The target was an HNH endonuclease from Streptomyces.

Target sequence: MYDDACQVCGARVETSDSHYSEAAHIRGLGAPHLGPDQLSNLLCLCPNHHIEFDRFAIYIEEDWTVRRNSTGAVEYELKLHADHVIDQDHIRYHRALCGHR

Starting binder: MTLEELLKEAEFYAKEIRQVEAYLAELRKKYPGLKVVDVKDGVEYVDPTAEGAEDYNDAARDLGALMKFYRETWAEIREALA

The predicted pose of the binder on its target:
């Protein structure tokens, strides 16, 4: 549904015969974070933003804006698809770990 | 934030706190050698050299973040009710 376009930046990483993206868990699977393995806990991200998200360098506000943790600056609006319902509780959990309510 | 929104946030943090606390209790049963060596903001951390300590202290850091925002949310609720 995202055709390998990063939900943060929109980039489609090119390969020799296709494109590439990564399925990123919003709230980390398993202990200690106990995020579920469900579509409501997944984002489609390019490798750069996947690393940044997992390492708490960026976070997502309730209004779907994406902020840089080190500066607080809004860098993007998260790209959404109507058929992909994301659970805001997983977003809130991840954001709490980034140090923001 | 409306009072309704604040109460929903407080319920979220309370639920997540209970879940992490249950996991920490499970770790204490699995690893009886865990020993508390630090307390930060009401959250206990264990000796990092002990078996199971990495998992315990990772979960304790989650608990710390949740407790912080739980207390902040309740402070705002109390202010709204004053």
């Amino acid at each position: 549904m995202y055709d390998d376009a990063c939900q943060v930046c929109g980039a489609r990483v090119e390969t020799s015969d296709s494109h590439y993206s990564e399925a990123a868990h919003i709230r980390g699977l398993g202990a200690p974070h106990l995020g579920p393995d469900q579509l409501s806990n997944l984002l489609c991200l390019c490798p750069n933003h996947h690393i940044e998200f997992d390492r708490f360098a960026i976070y997502i506000e309730e209004d779907w804006t994406v902020r840089r943790n080190s500066t607080g600056a809004v860098e993007y609006e998260l790209k959404l698809h109507a058929d992909h319902v994301i659970d805001q509780d997983h977003i809130r959990y991840h954001r709490a770990l980034c140090g923001h309510r | 934030m409306t009072l309704e929104e604040l109460l929903k946030e407080a319920e979220f943090y309370a639920k997540e706190i209970r879940q992490v606390e249950a996991y920490l209790a499970e770790l204490r049963k699995k690893y009886p050698g865990l020993k508390v060596v630090d307390v930060k903001d009401g959250v206990e951390y264990v000796d990092p050299t002990a078996e199971g300590a990495e998992d315990y202290n990772d979960a304790a850091r989650d608990l710390g973040a949740l407790m912080k925002f739980y207390r902040e949310t309740w402070a705002e609720i109390r202010e709204a009710l004053a």

Every structure and binding effect we will discuss was predicted by computer, and none was measured in a laboratory.

## Round 1: E16D

The mutation E16D, in the binder's first helix, was predicted to impair binding. Glu16 had formed a salt bridge with the target's Arg27 and rested against its Tyr93. Aspartate keeps the charge with less reach, which may have mattered, but the variant could not be placed reliably on the target. The starting sequence remained our working design.

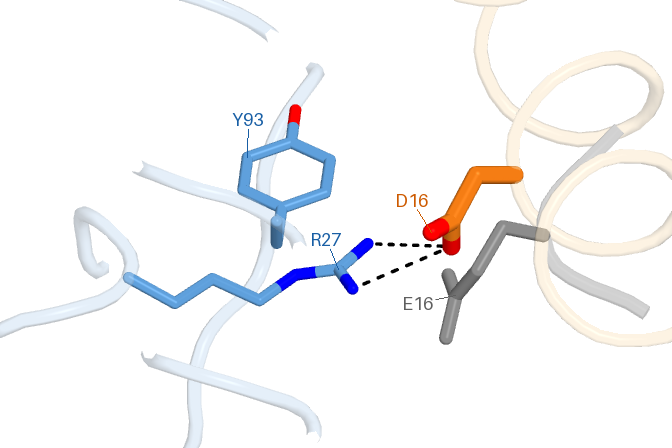
E16D, with the old side chain in gray, the new one in orange, and the target's Arg27 and Tyr93 in blue. Here and below, any dashes link polar atoms that lie close in one sampled model; the text follows the consensus of the predictions, so the two can differ.

## Round 2: D62G

With D62G, in the second helix, the design was predicted to bind worse. Asp62 had hydrogen-bonded to the target's His33 and Tyr93 and touched its Leu97. No dependable pose emerged, but glycine has no side chain to do that work and can also loosen a helix. Asp62 stayed.

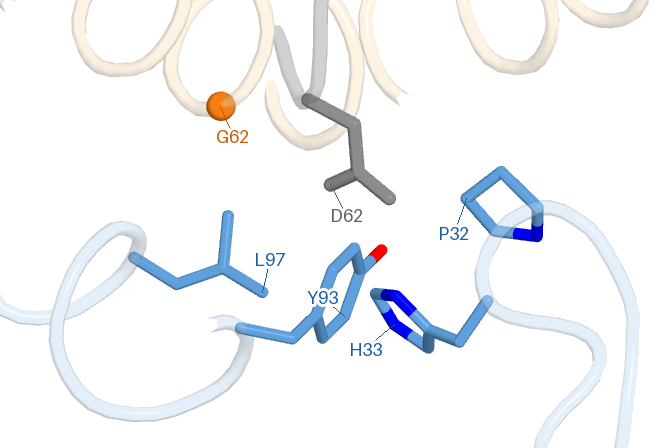
D62G beside the target's Pro32, His33, Tyr93 and Leu97.

## Round 3: Y23K and F69E

Together, Y23K and F69E were predicted to impair binding severely. Tyr23, in the binder's first helix, had lain against the target's Ala31 and Pro32, while Phe69, in the second, had covered the target's Ala96, Gly99, His100 and Arg101. Trading both rings for charges probably sacrificed that packing, though the new arrangement was uncertain. Neither mutation was kept.

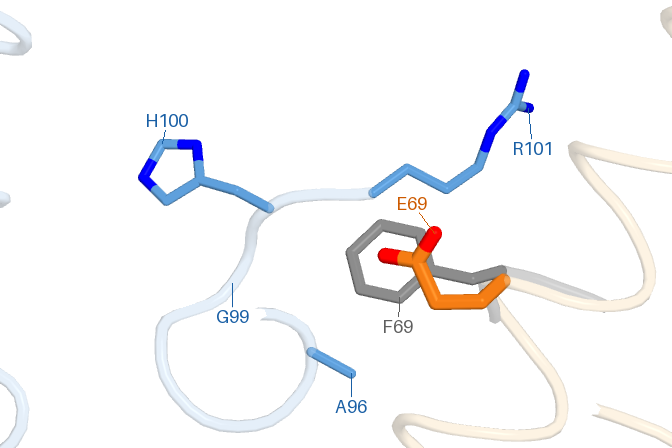
F69E, laid onto the earlier pose, near the target's Ala96, Gly99, His100 and Arg101.

## Round 4: F12W and E16D

A variant combining F12W with E16D was predicted to bind far worse, and was dropped. The binder's Phe12, a turn from Glu16, had nestled against Asp89, Arg92 and Tyr93 on a target helix. The loss exceeded that of E16D alone, so tryptophan may have been too bulky, although no trustworthy pose showed this.

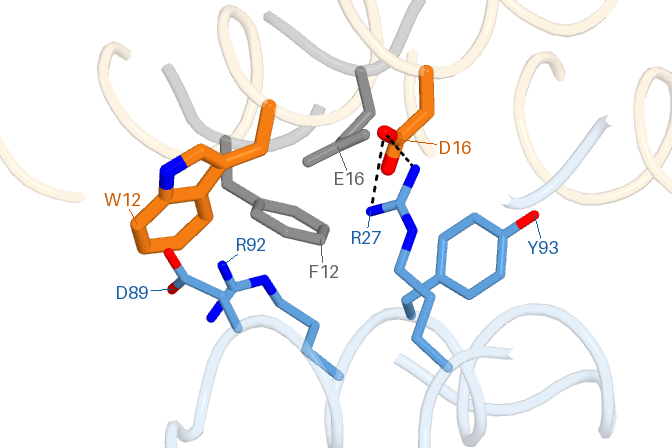
F12W and E16D with the target's Arg27, Asp89, Arg92 and Tyr93.

## Round 5: E9L

Next came E9L, which was predicted to impair binding. Glu9, in the binder's first helix, had paired with the target's Arg101. The variant's position was unclear, but uncharged leucine cannot make that salt bridge, a likely reason for the loss. Glu9 was retained.

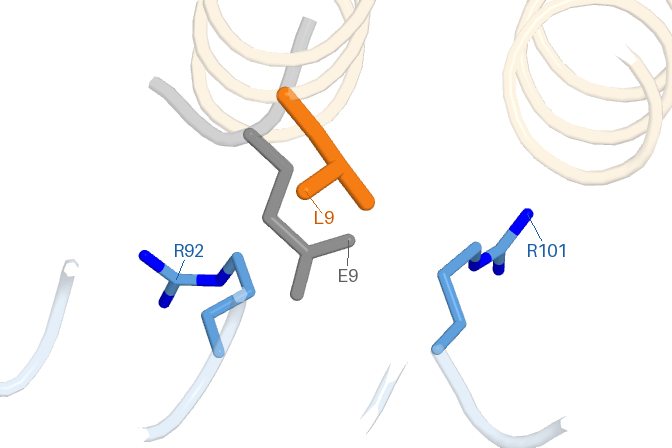
E9L near the target's Arg92 and Arg101.

## Round 6: Y23D

Y23D alone was predicted to impair binding sharply. The binder's tyrosine had leaned on Ala31 and Pro32 in a target loop. Aromatic rings sit well against proline, and a short, charged aspartate was presumably a poor substitute. The variant had no convincing pose and was discarded.

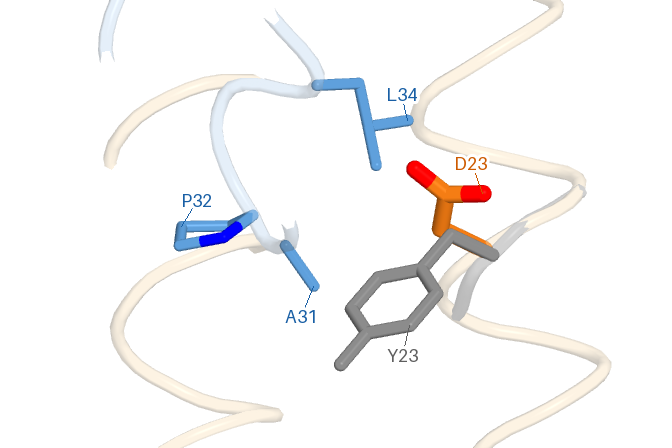
Y23D, overlaid on the earlier pose, beside the target's Ala31, Pro32 and Leu34.

## Round 7: Y13F and D62E

With Y13F and D62E, the design was predicted to bind much worse. The binder's Tyr13, which had touched the target's Arg101, lost its hydroxyl, and the acid that had bonded to the target's His33 and Tyr93 grew longer. Without a reliable structure, we could not say which change mattered. Both were dropped.

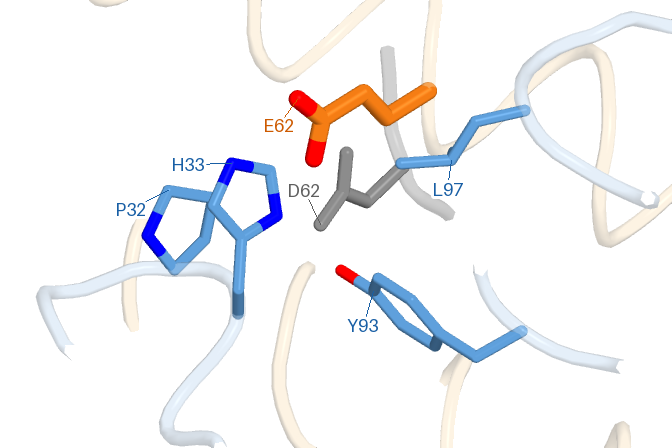
D62E among the target's Pro32, His33, Tyr93 and Leu97.

## Round 8: E72Y and E76L

The pair E72Y and E76L was predicted to impair binding greatly. From the binder's second helix, Glu72 had only grazed the target's Arg101, whereas Glu76 had formed a salt bridge with it. Removing negative charge there plausibly hurt, though the new contacts were unresolved. The working design was still the original.

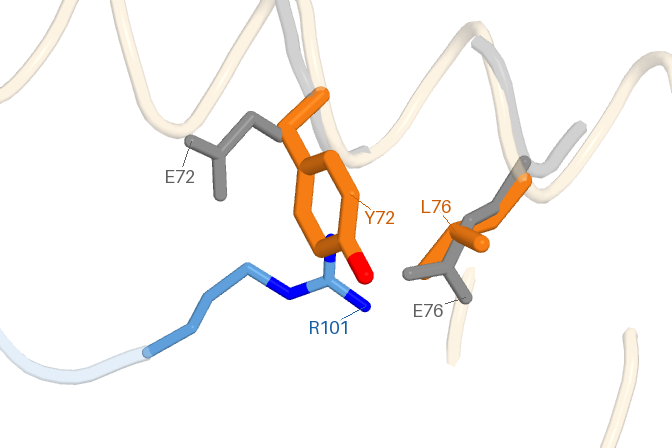
E72Y and E76L, superimposed on the earlier pose, by the target's Arg101.

## Round 9: E16D and A65N

E16D returned alongside A65N, and this variant was predicted to bind far better. Asp16 preserved the contacts with the target's Arg27 and Tyr93. In the binder's second helix, Ala65 had scarcely reached the target's Ala96 and Leu97, but Asn65 hydrogen-bonded to their backbone. Since E16D alone had fared worse, the gain pointed to A65N, whose amide probably supplied a new anchor. Both mutations entered the working design.

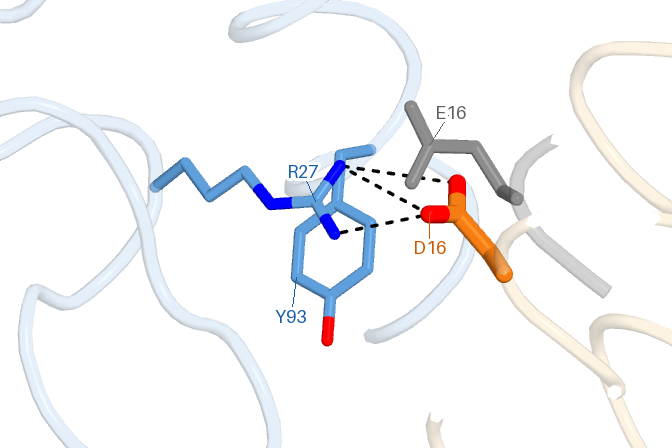
E16D facing the target's Arg27 and Tyr93.

## Round 10: F12Q and D16Q

Against this new working design, F12Q with D16Q was predicted to impair binding heavily. The glutamines removed both the ring that had met the target's Asp89, Arg92 and Tyr93 and the charge that had paired with its Arg27. Either loss could have been responsible, and the complex was left ill-defined. Neither change survived.

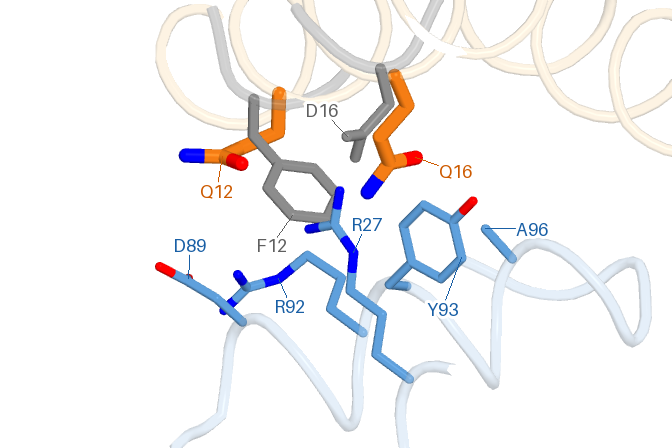
F12Q and D16Q near the target's Arg27, Asp89, Arg92, Tyr93 and Ala96.

## Round 11: F12E and F69A

The variant carrying F12E and F69A was predicted to bind far worse, and was set aside. Each binder helix lost an aromatic ring, one from beside the target's Tyr93 and the other from its stretch between Ala96 and Arg101. No credible pose resulted, perhaps because neither glutamate nor alanine offers that broad nonpolar surface.

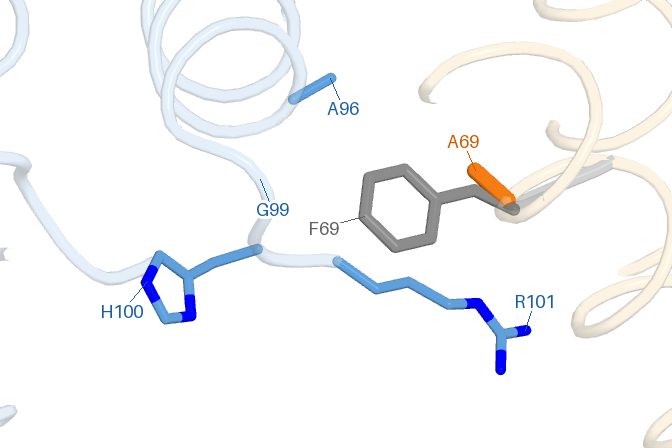
F69A, laid onto the earlier pose, with the target's Ala96, Gly99, His100 and Arg101.

## Round 12: E54R and E76D

E54R and E76D, both in the second helix, were together predicted to improve binding. Binder position 54 had no lasting contact with the target before or after, and Asp76 kept the salt bridge to the target's Arg101. So the contacts did not explain the gain, and neither mutation could claim it alone. Both were carried forward.

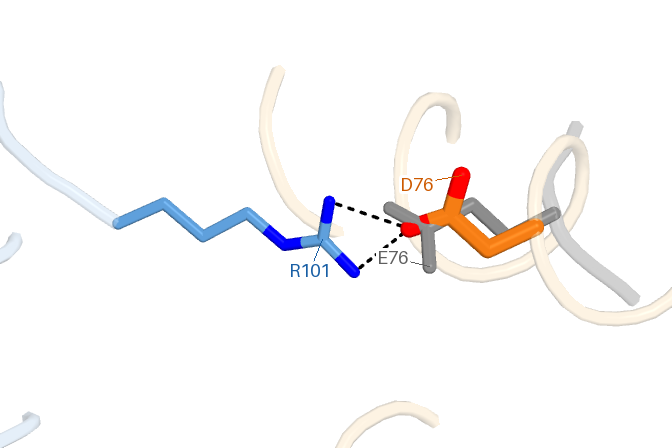
E76D next to the target's Arg101.

## Round 13: F69E and D76T

Combining F69E with D76T was predicted to impair binding severely. The binder gave up its ring against the target's Ala96 and terminal loop, along with Asp76's charge beside the target's Arg101. The pose was uncertain, and the pair was rejected. Every replacement of Phe69 had fared badly, though always in company with another mutation.

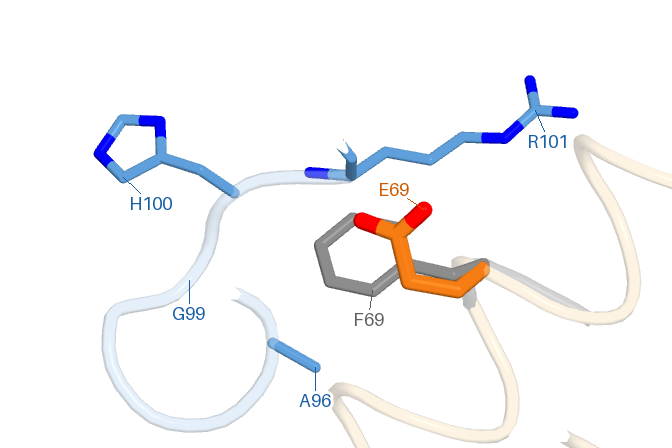
F69E, placed on the earlier pose, beside the target's Ala96, Gly99, His100 and Arg101.

## Round 14: Q19M and E72S

With Q19M and E72S, the design was predicted to bind much worse. In the binder's first helix, Met19 still touched the target's Leu34 but lost glutamine's hydrogen bonds to the backbone of its Pro32 and His33. Binder position 72 switched from resting against the target's Arg101 to hydrogen-bonding with it. The missing backbone bonds were a plausible cause, but so was the lost negative charge. Neither mutation was adopted.

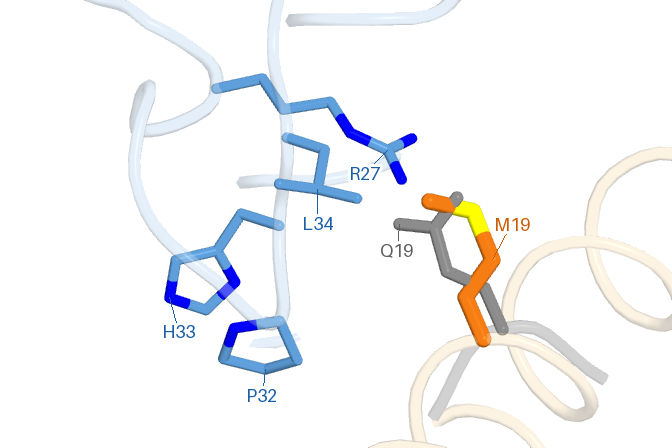
Q19M by the target's Arg27, Pro32, His33 and Leu34.

## Round 15: E9D and T73I

E9D and T73I were jointly predicted to impair binding greatly. The binder's Glu9 had by now bridged to both Arg92 and Arg101 of the target, while the shorter Asp9 reached only Arg92. In the second helix, Ile73 replaced threonine's hydrogen bond to that same Arg101 with simple packing. The binder's Glu72 gained a salt bridge there, apparently too little compensation, and the working design stood.

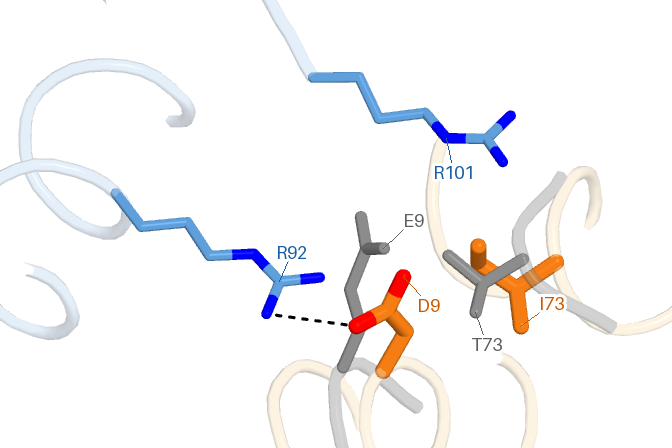
E9D and T73I with the target's Arg92 and Arg101.

## Round 16: L66F

L66F, in the second helix, was predicted to improve binding. In the working design, Leu66 had only brushed the target's Ala96, whereas Phe66 settled against its Tyr93, Ala96 and Leu97. The larger ring probably covered this nonpolar patch well enough to outweigh a lost contact between the binder's Gln19 and the target's Leu34. The mutation was kept.

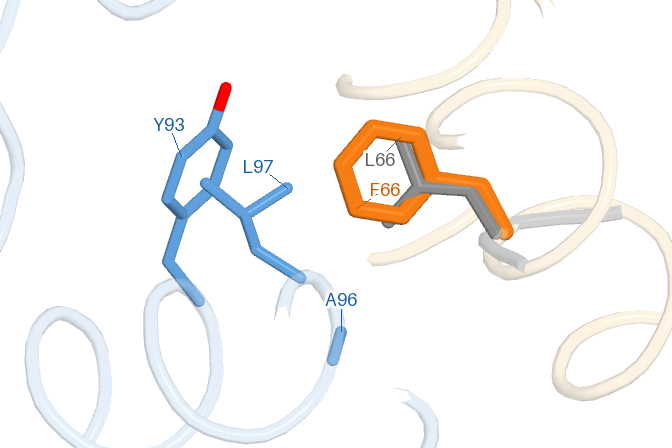
L66F against the target's Tyr93, Ala96 and Leu97.

## What the predictions favored

The best design carried E16D, E54R, A65N, L66F and E76D. It was predicted to bind far better than the start, with a confidently modelled interface.

Final binder: MTLEELLKEAEFYAKDIRQVEAYLAELRKKYPGLKVVDVKDGVEYVDPTAEGARDYNDAARDLGNFMKFYRETWADIREALA

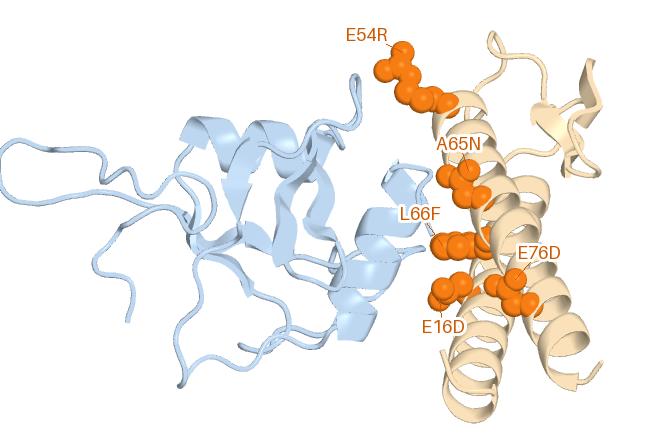
The final complex, with the target in pale blue, the binder in pale orange and the changed side chains as orange spheres.

So what did this target want? The predictions favored aromatic packing: phenylalanines at binder positions 12, 66 and 69, along the target's Tyr93 helix and terminal loop, and tyrosine at 23, against the target's Pro32.

They also favored acids facing the target's arginines, with the binder's Glu9 reaching Arg92 and Arg101, its Asp16 meeting Arg27, and its Glu72 and Asp76 lying beside Arg101. Polar side chains completed the interface. The binder's Gln19 and Asn65 bonded to target backbone, its Thr73 bonded to the target's Arg101, and its Asp62 rested against the target's Leu97.

The predictions argued against glycine at binder position 62, leucine at 9 and aspartate at 23, each tested alone. The paired mutations suggested, less directly, avoiding small or polar replacements for the interface rings, tryptophan at 12, and the removal of charges or hydrogen bonds around the target's Arg101.